# Designing a minibinder against a Solimicrobium silvestre DUF1697 protein

The surface covered by the binder is largely made of loops, with a few strand and helix residues alongside. It mixes glycines, exposed hydrophobic side chains and charged groups, mostly positive. It belongs to a DUF1697 domain-containing protein from Solimicrobium silvestre, and the binder is a helical miniprotein of 65 residues.

Target sequence: MKTWIALLRGINVGGRNKLPMKALAAELESLGLSDIKTYIQSGNVVFRGSDTRARNIATSIGAAIHAKFGFEPPVIVISDKDLADAITANPFPESTTEKEGRTLHFFFLDKAPSNIDHDRLESVRRPSERWQVKGTVLYLHTPEGFGDSKLAVQIERIFGVTATARNWRTVCALRDLSVE

Starting binder: REMTFEESNERLMKIEKILFGDQKIDPKKFLDEKVFEEVAKKFNDEEKELFKEFNRLFIKLKYSQ

Structure prediction before any mutation:
Amino acid sequence: MKTWIALLRGINVGGRNKLPMKALAAELESLGLSDIKTYIQSGNVVFRGSDTRARNIATSIGAAIHAKFGFEPPVIVISDKDLADAITANPFPESTTEKEGRTLHFFFLDKAPSNIDHDRLESVRRPSERWQVKGTVLYLHTPEGFGDSKLAVQIERIFGVTATARNWRTVCALRDLSVE
Amino acid sequence: REMTFEESNERLMKIEKILFGDQKIDPKKFLDEKVFEEVAKKFNDEEKELFKEFNRLFIKLKYSQ
């Protein structure tokens, strides 16, 4: 048995893809997952499950949501160790105290990037914005704001990956839940 | 200052109703800068500011939590 984190993308946004967290927890229980804890309505879930491939768990969750609710959100699953390692590897530790941790985002990637579009990256990056890839995690620092960052919305296109982002505040909350 | 996920969603839905009424829209289309600019042309100054806020909230809610 291991502690896992599931990150769903694009649920409960503007009355679209409605998935109450209690309903999500019930679906995970029906898959045989246990000790389910959620953080906010955006699809952050910590749970206990068998020591298997994270991709298999992600596929099962996505399929269960699709069967029950008629849509399939992207799902990323990482272990508690993967999350701890990502936190330790943060290349921008000074950013963790800025604006309550909302200027630093961890992008959890489906694969390590290849063939990065550097021309597009530089054309949309603000001079203040920094990024670094370490394995399957991309770190993005947006001191002037994430919501109007042209770089932030083009990460998947620029890096050729599927990604799910969480700000530092959420990363810390998931860490805390994972060690309870 | 910083709105919660729920507050951001409530604000997003309120702005959507102000700008588009009950019209079904696909907010992902507005991530394309040309589409955003074309739609924004049809708004007065106050509505343009609401539309910018709508797009910023949508990005936050969809891509970062």

All structures and changes in binding here come from computation, not experiment. Each design adds mutations to the best binder so far and is compared with it.

## Leu31Val + Glu33Asp

This pair leaves predicted binding about the same. In binder helix 2, Val31 meets target Val153, whereas leucine had no stable partner. In helix 3, the shorter Asp33 loses the salt bridge to target Lys150. The gain and loss may cancel, and the starting binder stays.

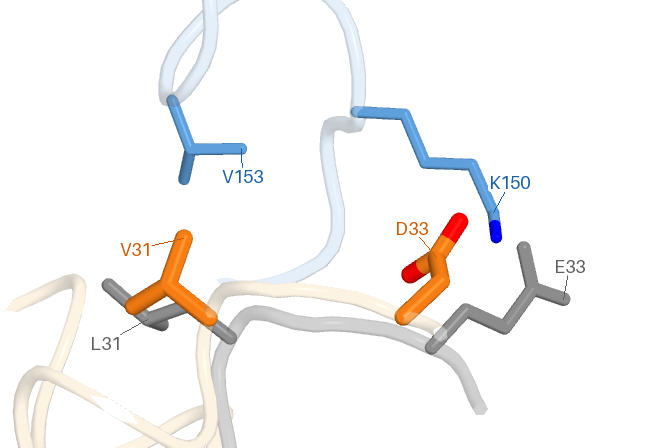
Leu31Val and Glu33Asp with target Lys150 and Val153; close-ups show old side chains in gray, new ones in orange and target residues in blue. The close-ups each come from a single predicted structure, whose polar contacts are dashed; some don't hold up in repeat predictions, and the text doesn't count them.

## Phe5Trp + Lys60Glu

These mutations are predicted to improve binding greatly. In helix 1, Trp5 keeps phenylalanine's contacts with target Asn12, Gln41 and Ser42, and its larger ring also reaches Ile40. In helix 4, Glu60 rests against target Gly147, where lysine made no lasting contact; an acid may also suit this basic surface. Elsewhere, binder Glu2 gains target Glu100, the Met3 backbone hydrogen-bonds to target Arg102, and Ile59 gains target Phe146. The credit cannot be divided, and both mutations carry forward.

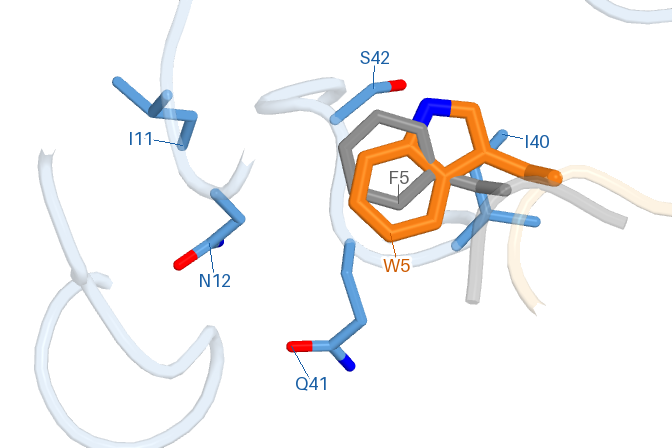
Phe5Trp with target Ile11, Asn12, Ile40, Gln41 and Ser42.

## Ile59Leu + Leu61Phe

This design is inferior by the score. In helix 4, Leu59 keeps target Gly147 and Val153 but loses Phe146, while Phe61 simply takes over leucine's contact with target Val13. Neighboring binder residues gain some contacts and lose others. Isoleucine's branching may fit better at 59, but neither mutation is tested alone.

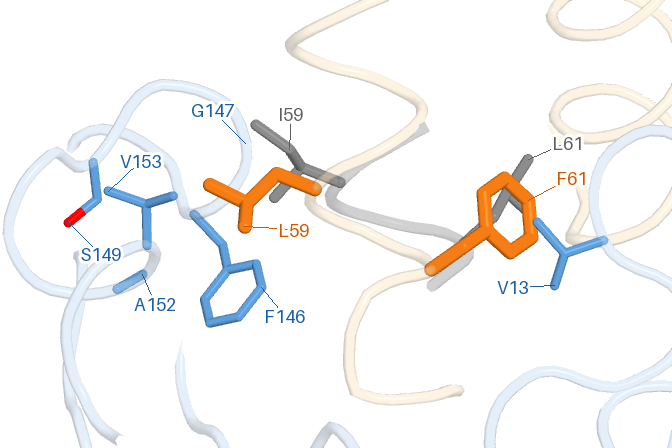
Ile59Leu and Leu61Phe with target Val13, Phe146, Gly147, Ser149, Ala152 and Val153.

## Trp5Arg + Arg56Asn

Together these are predicted to diminish binding. Arg5 hydrogen-bonds to the backbone of target Ile11 but gives up packing against Asn12 and Ile40. Asn56, in helix 4, keeps target Gly147 and adds Asp148. The new polar contacts may be a poor exchange for a broad aromatic face.

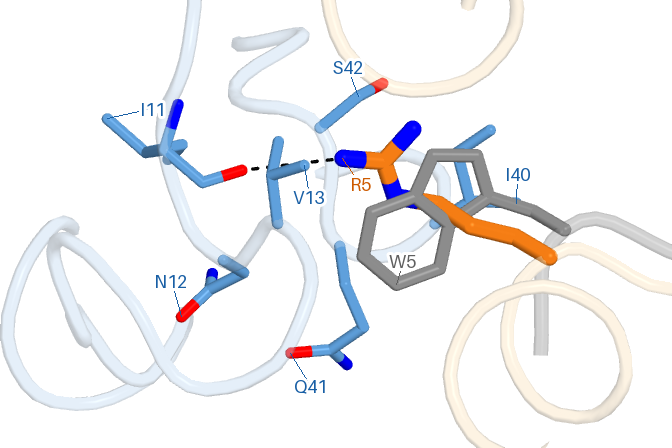
Trp5Arg with target Ile11, Asn12, Val13, Ile40, Gln41 and Ser42.

## Thr4Trp + Glu60Leu

The predicted result is a large impairment of binding. In the binder's opening loop, Trp4 lies against target Arg102, which threonine only grazed, and Leu60 trades target Gly147 for Phe146. However, binder Met3 loses its hydrogen bond to Arg102, Trp5 loses target Ile40, and Ile59 loses Phe146. The added hydrophobic groups seem to unsettle their neighbors.

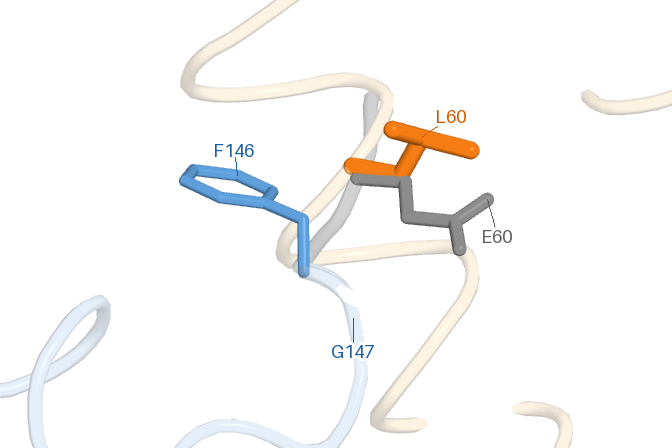
Glu60Leu with target Phe146 and Gly147.

## Glu60Lys + Lys62Glu

Swapping these helix 4 charges is predicted to impair binding. Lys60 leaves target Gly147 and only brushes Phe146, while Glu62, like lysine, hardly engages target Arg9, Gly10 or Val13. The contacts that binder Glu2, Met3 and Ile59 gained with Phe5Trp + Lys60Glu disappear although Trp5 remains, suggesting that Glu60 helps support them.

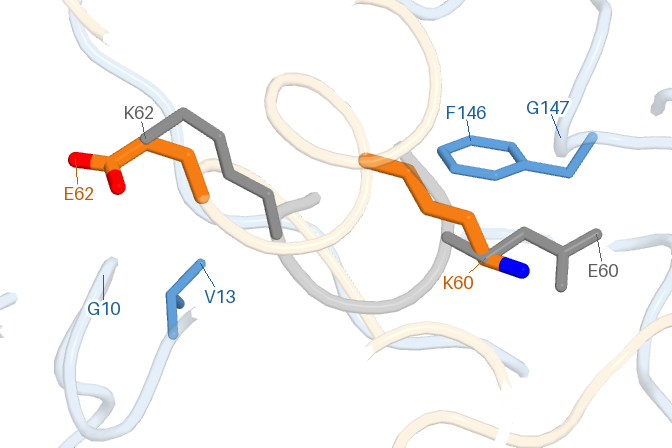
Lys62Glu and Glu60Lys with target Gly10, Val13, Phe146 and Gly147.

## Leu61Gly + Tyr63Trp

By the score, this design is far inferior. Gly61 all but loses leucine's contact with target Val13. Nearby in helix 4, Trp63 keeps target Phe146 and exchanges Val153 for Arg9, Glu156, Ala163 and Ala165. Glycine removes hydrophobic packing and tends to destabilize helices, which could outweigh that wider reach, though the tryptophan may also fit poorly.

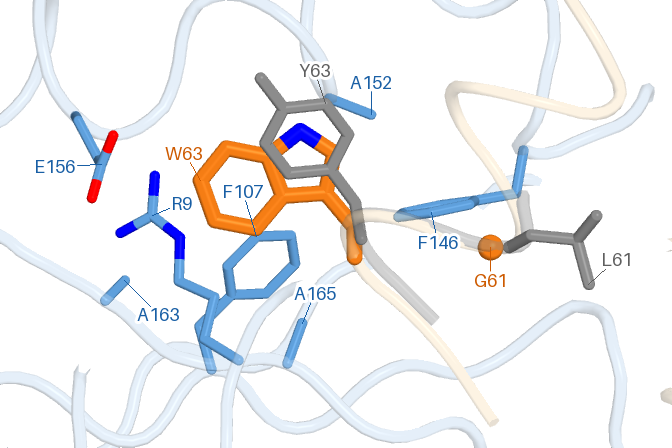
Tyr63Trp and Leu61Gly with target Arg9, Phe107, Phe146, Ala152, Glu156, Ala163 and Ala165.

## Phe58Lys + Leu61Arg

Binding is predicted to diminish with this pair. Both original helix 4 side chains cover target Val13; Arg61 still touches it, but Lys58 does not. Despite some new contacts elsewhere, binder Ile59 and Ser64 also lose target Phe146. Charged groups are probably poor partners for an exposed valine.

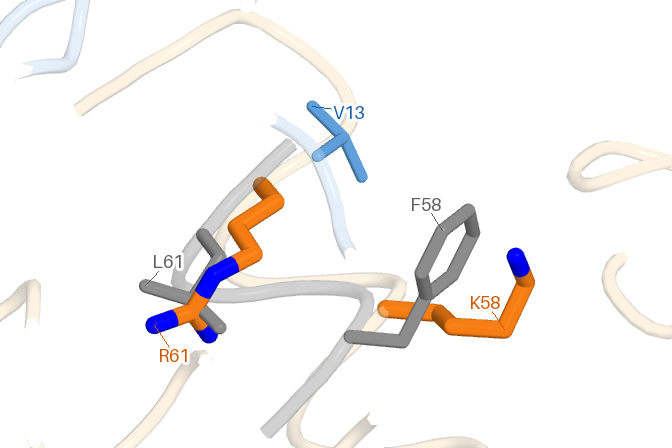
Leu61Arg and Phe58Lys with target Val13.

## Met13His + Ser64Thr

These mutations give an inferior score. In helix 1, His13 loses methionine's packing against target Gly14. At the end of helix 4, Thr64 touches target His105 and Phe146 but lacks serine's hydrogen bond to the histidine. Either loss could contribute.

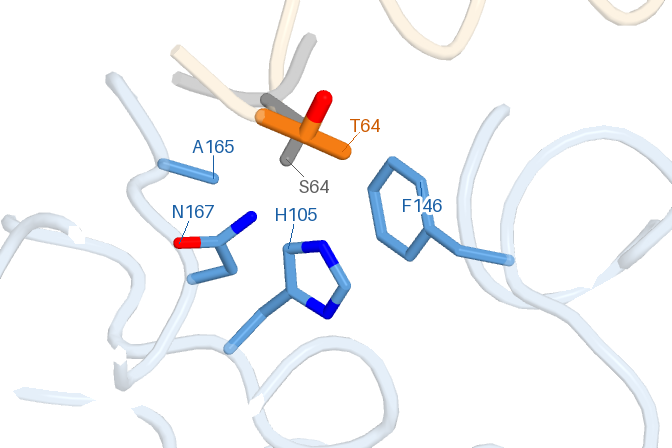
Ser64Thr with target His105, Phe146, Ala165 and Asn167.

## Pro27Leu + Ile59Ser

This combination is predicted to impair binding. Leu27, in helix 2, contacts target Arg16 as proline did. Ser59 hydrogen-bonds to the backbone of target Gly147 but is too small to reach Phe146 and Val153. Losing that hydrophobic cover is a plausible cause.

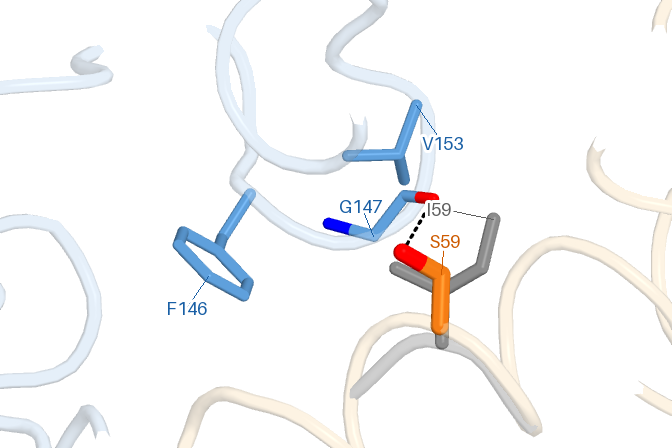
Ile59Ser with target Phe146, Gly147 and Val153.

## Glu16Leu + Glu33Asp

Here binding is predicted to diminish. Leu16, in helix 1, cannot make glutamate's salt bridge to target Arg16 and finds no other partner. Asp33 keeps the salt bridge to target Lys150 this time, so suspicion falls mainly on the lost charge at binder position 16.

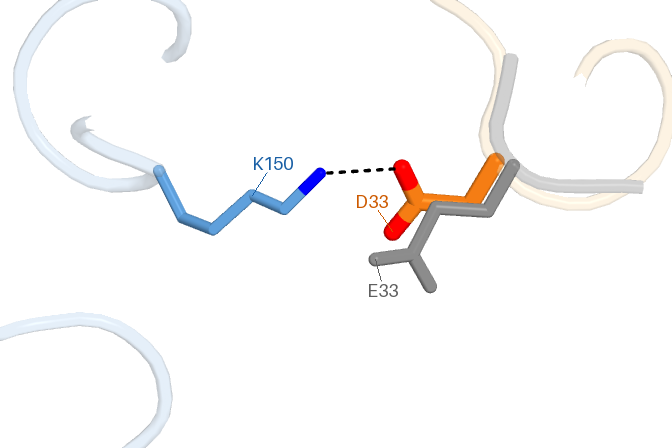
Glu33Asp with target Lys150.

## Leu12Met + Ser64Glu

The score is essentially unchanged. In helix 1, Met12 settles against target Gly14, which leucine only skimmed. Glu64 gives up the hydrogen bond to target His105 and the contact with Phe146, but hydrogen-bonds to Asn167. Binder Gln65 loses a backbone hydrogen bond to target Arg166. The exchange appears even, and neither mutation is kept.

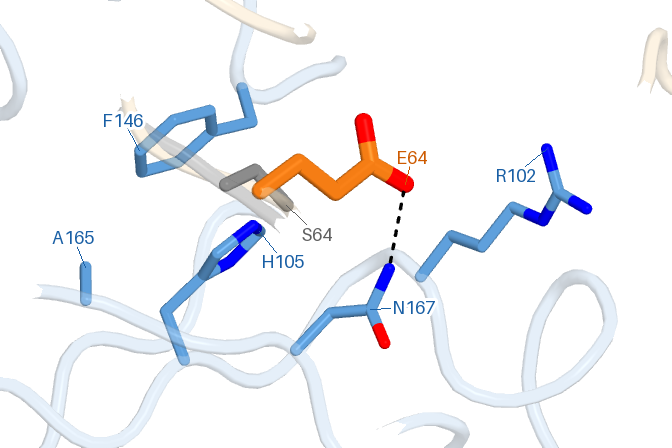
Ser64Glu with target Arg102, His105, Phe146, Ala165 and Asn167.

## Glu2Arg + Glu16Asp

An inferior score follows from this pair. In the opening loop, Arg2 loses target Glu100 and brings a positive charge close to target Arg102, where repulsion is likely. Asp16 preserves the salt bridge to target Arg16, although binder Ile25 loses its backbone hydrogen bond to that arginine.

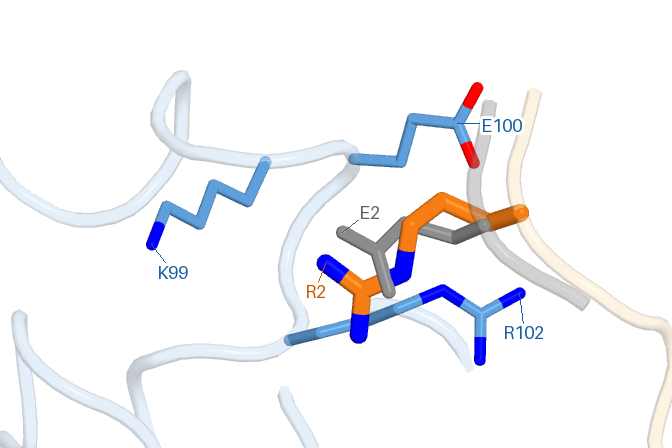
Glu2Arg with target Lys99, Glu100 and Arg102.

## Leu12Val + Glu60Asp

Shortening these side chains is predicted to impair binding. Val12, like leucine, stays at the fringe of target Gly14. Asp60 replaces packing on target Gly147 with a hydrogen bond to its backbone, and binder Tyr63 loses target Val153. These modest shifts offer no clear explanation.

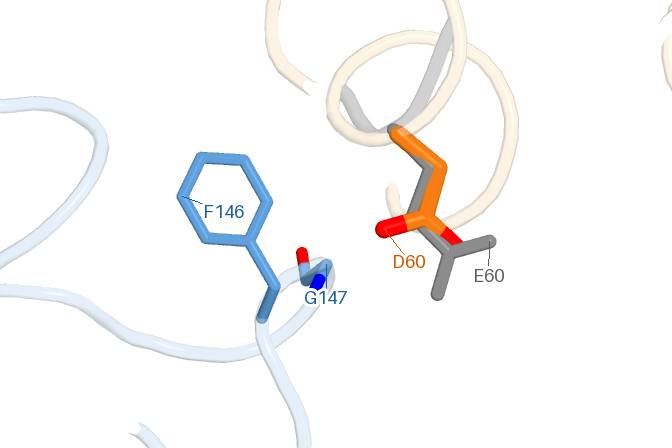
Glu60Asp with target Phe146 and Gly147.

## Met13Leu + Pro27Trp

This design scores as inferior. Leu13 retains methionine's contact with target Gly14, while Trp27 keeps proline's contact with target Arg16 and adds Val13 and Gly14. The contacts do not account for the decline; proline may help shape the binder itself.

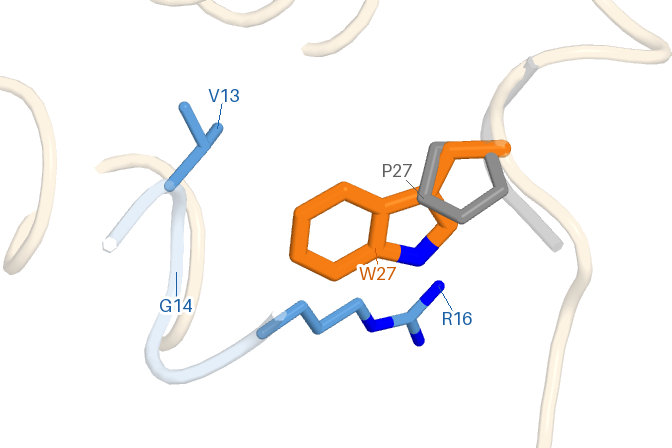
Pro27Trp with target Val13, Gly14 and Arg16.

## Leu31Val + Lys62Tyr

These mutations are predicted to boost binding. Val31 again supplies the contact with target Val153 that leucine lacks. Tyr62 lies against target Gly10, where lysine made only glancing contact, and removes a positive charge near target Arg9. A flat ring plausibly suits the backbone exposed at a glycine. Neither mutation is isolated, and both are kept.

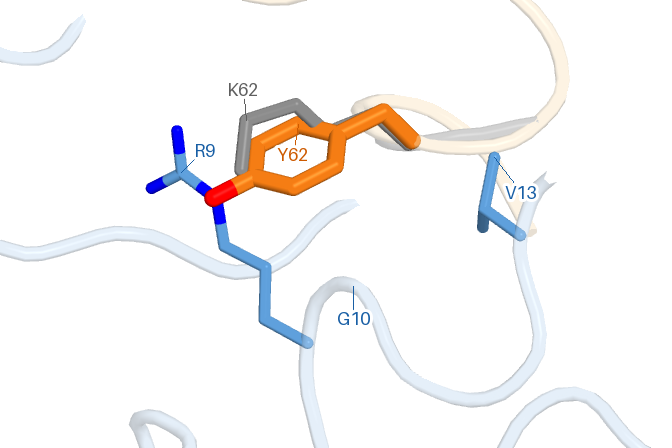
Lys62Tyr with target Arg9, Gly10 and Val13.

## The final design and the target's preferences

The best design overall carries Phe5Trp + Leu31Val + Lys60Glu + Lys62Tyr. It is far superior to the start by the score, and its interface is predicted with confidence.

Final binder: REMTWEESNERLMKIEKILFGDQKIDPKKFVDEKVFEEVAKKFNDEEKELFKEFNRLFIELYYSQ

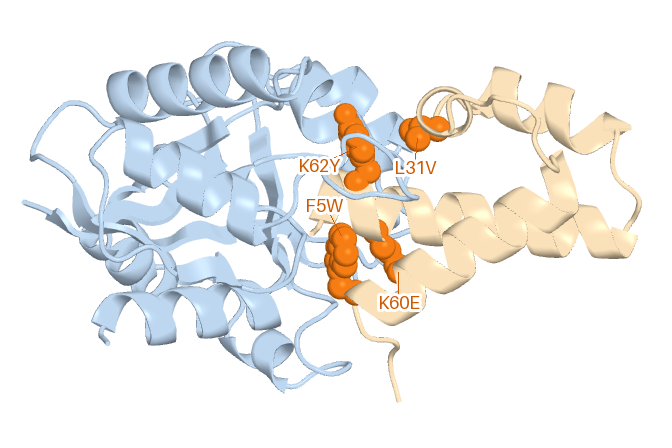
The whole final complex, with the target in pale blue, the binder in pale orange and side chains that differ from the start as orange spheres.

Because the mutations come in pairs, preferences at single positions are inferences. The predictions favor a large aromatic at binder position 5, spanning target Asn12 and Ile40 to Ser42. Helix 4 carries much of the remaining interface: hydrophobic Phe58 and Leu61 cover target Val13, Ile59 and Tyr63 cover target Phe146 and Val153, and Tyr62 meets target Gly10. Binder Val31 adds packing on Val153. At position 60, glutamate fares better than lysine, leucine or aspartate.

Around this packing, the predictions favor acids at binder positions 2, 16 and 33, facing target Arg102, Arg16 and Lys150, and a hydrogen-bonding side chain at 64. They favor keeping binder Met13 and Pro27 against the target loop from Gly14 to Arg16. They disfavor positive charge at 2, 5, 58, 60 or 61, small residues at 59 or 61, and extra bulk that disturbs neighboring contacts.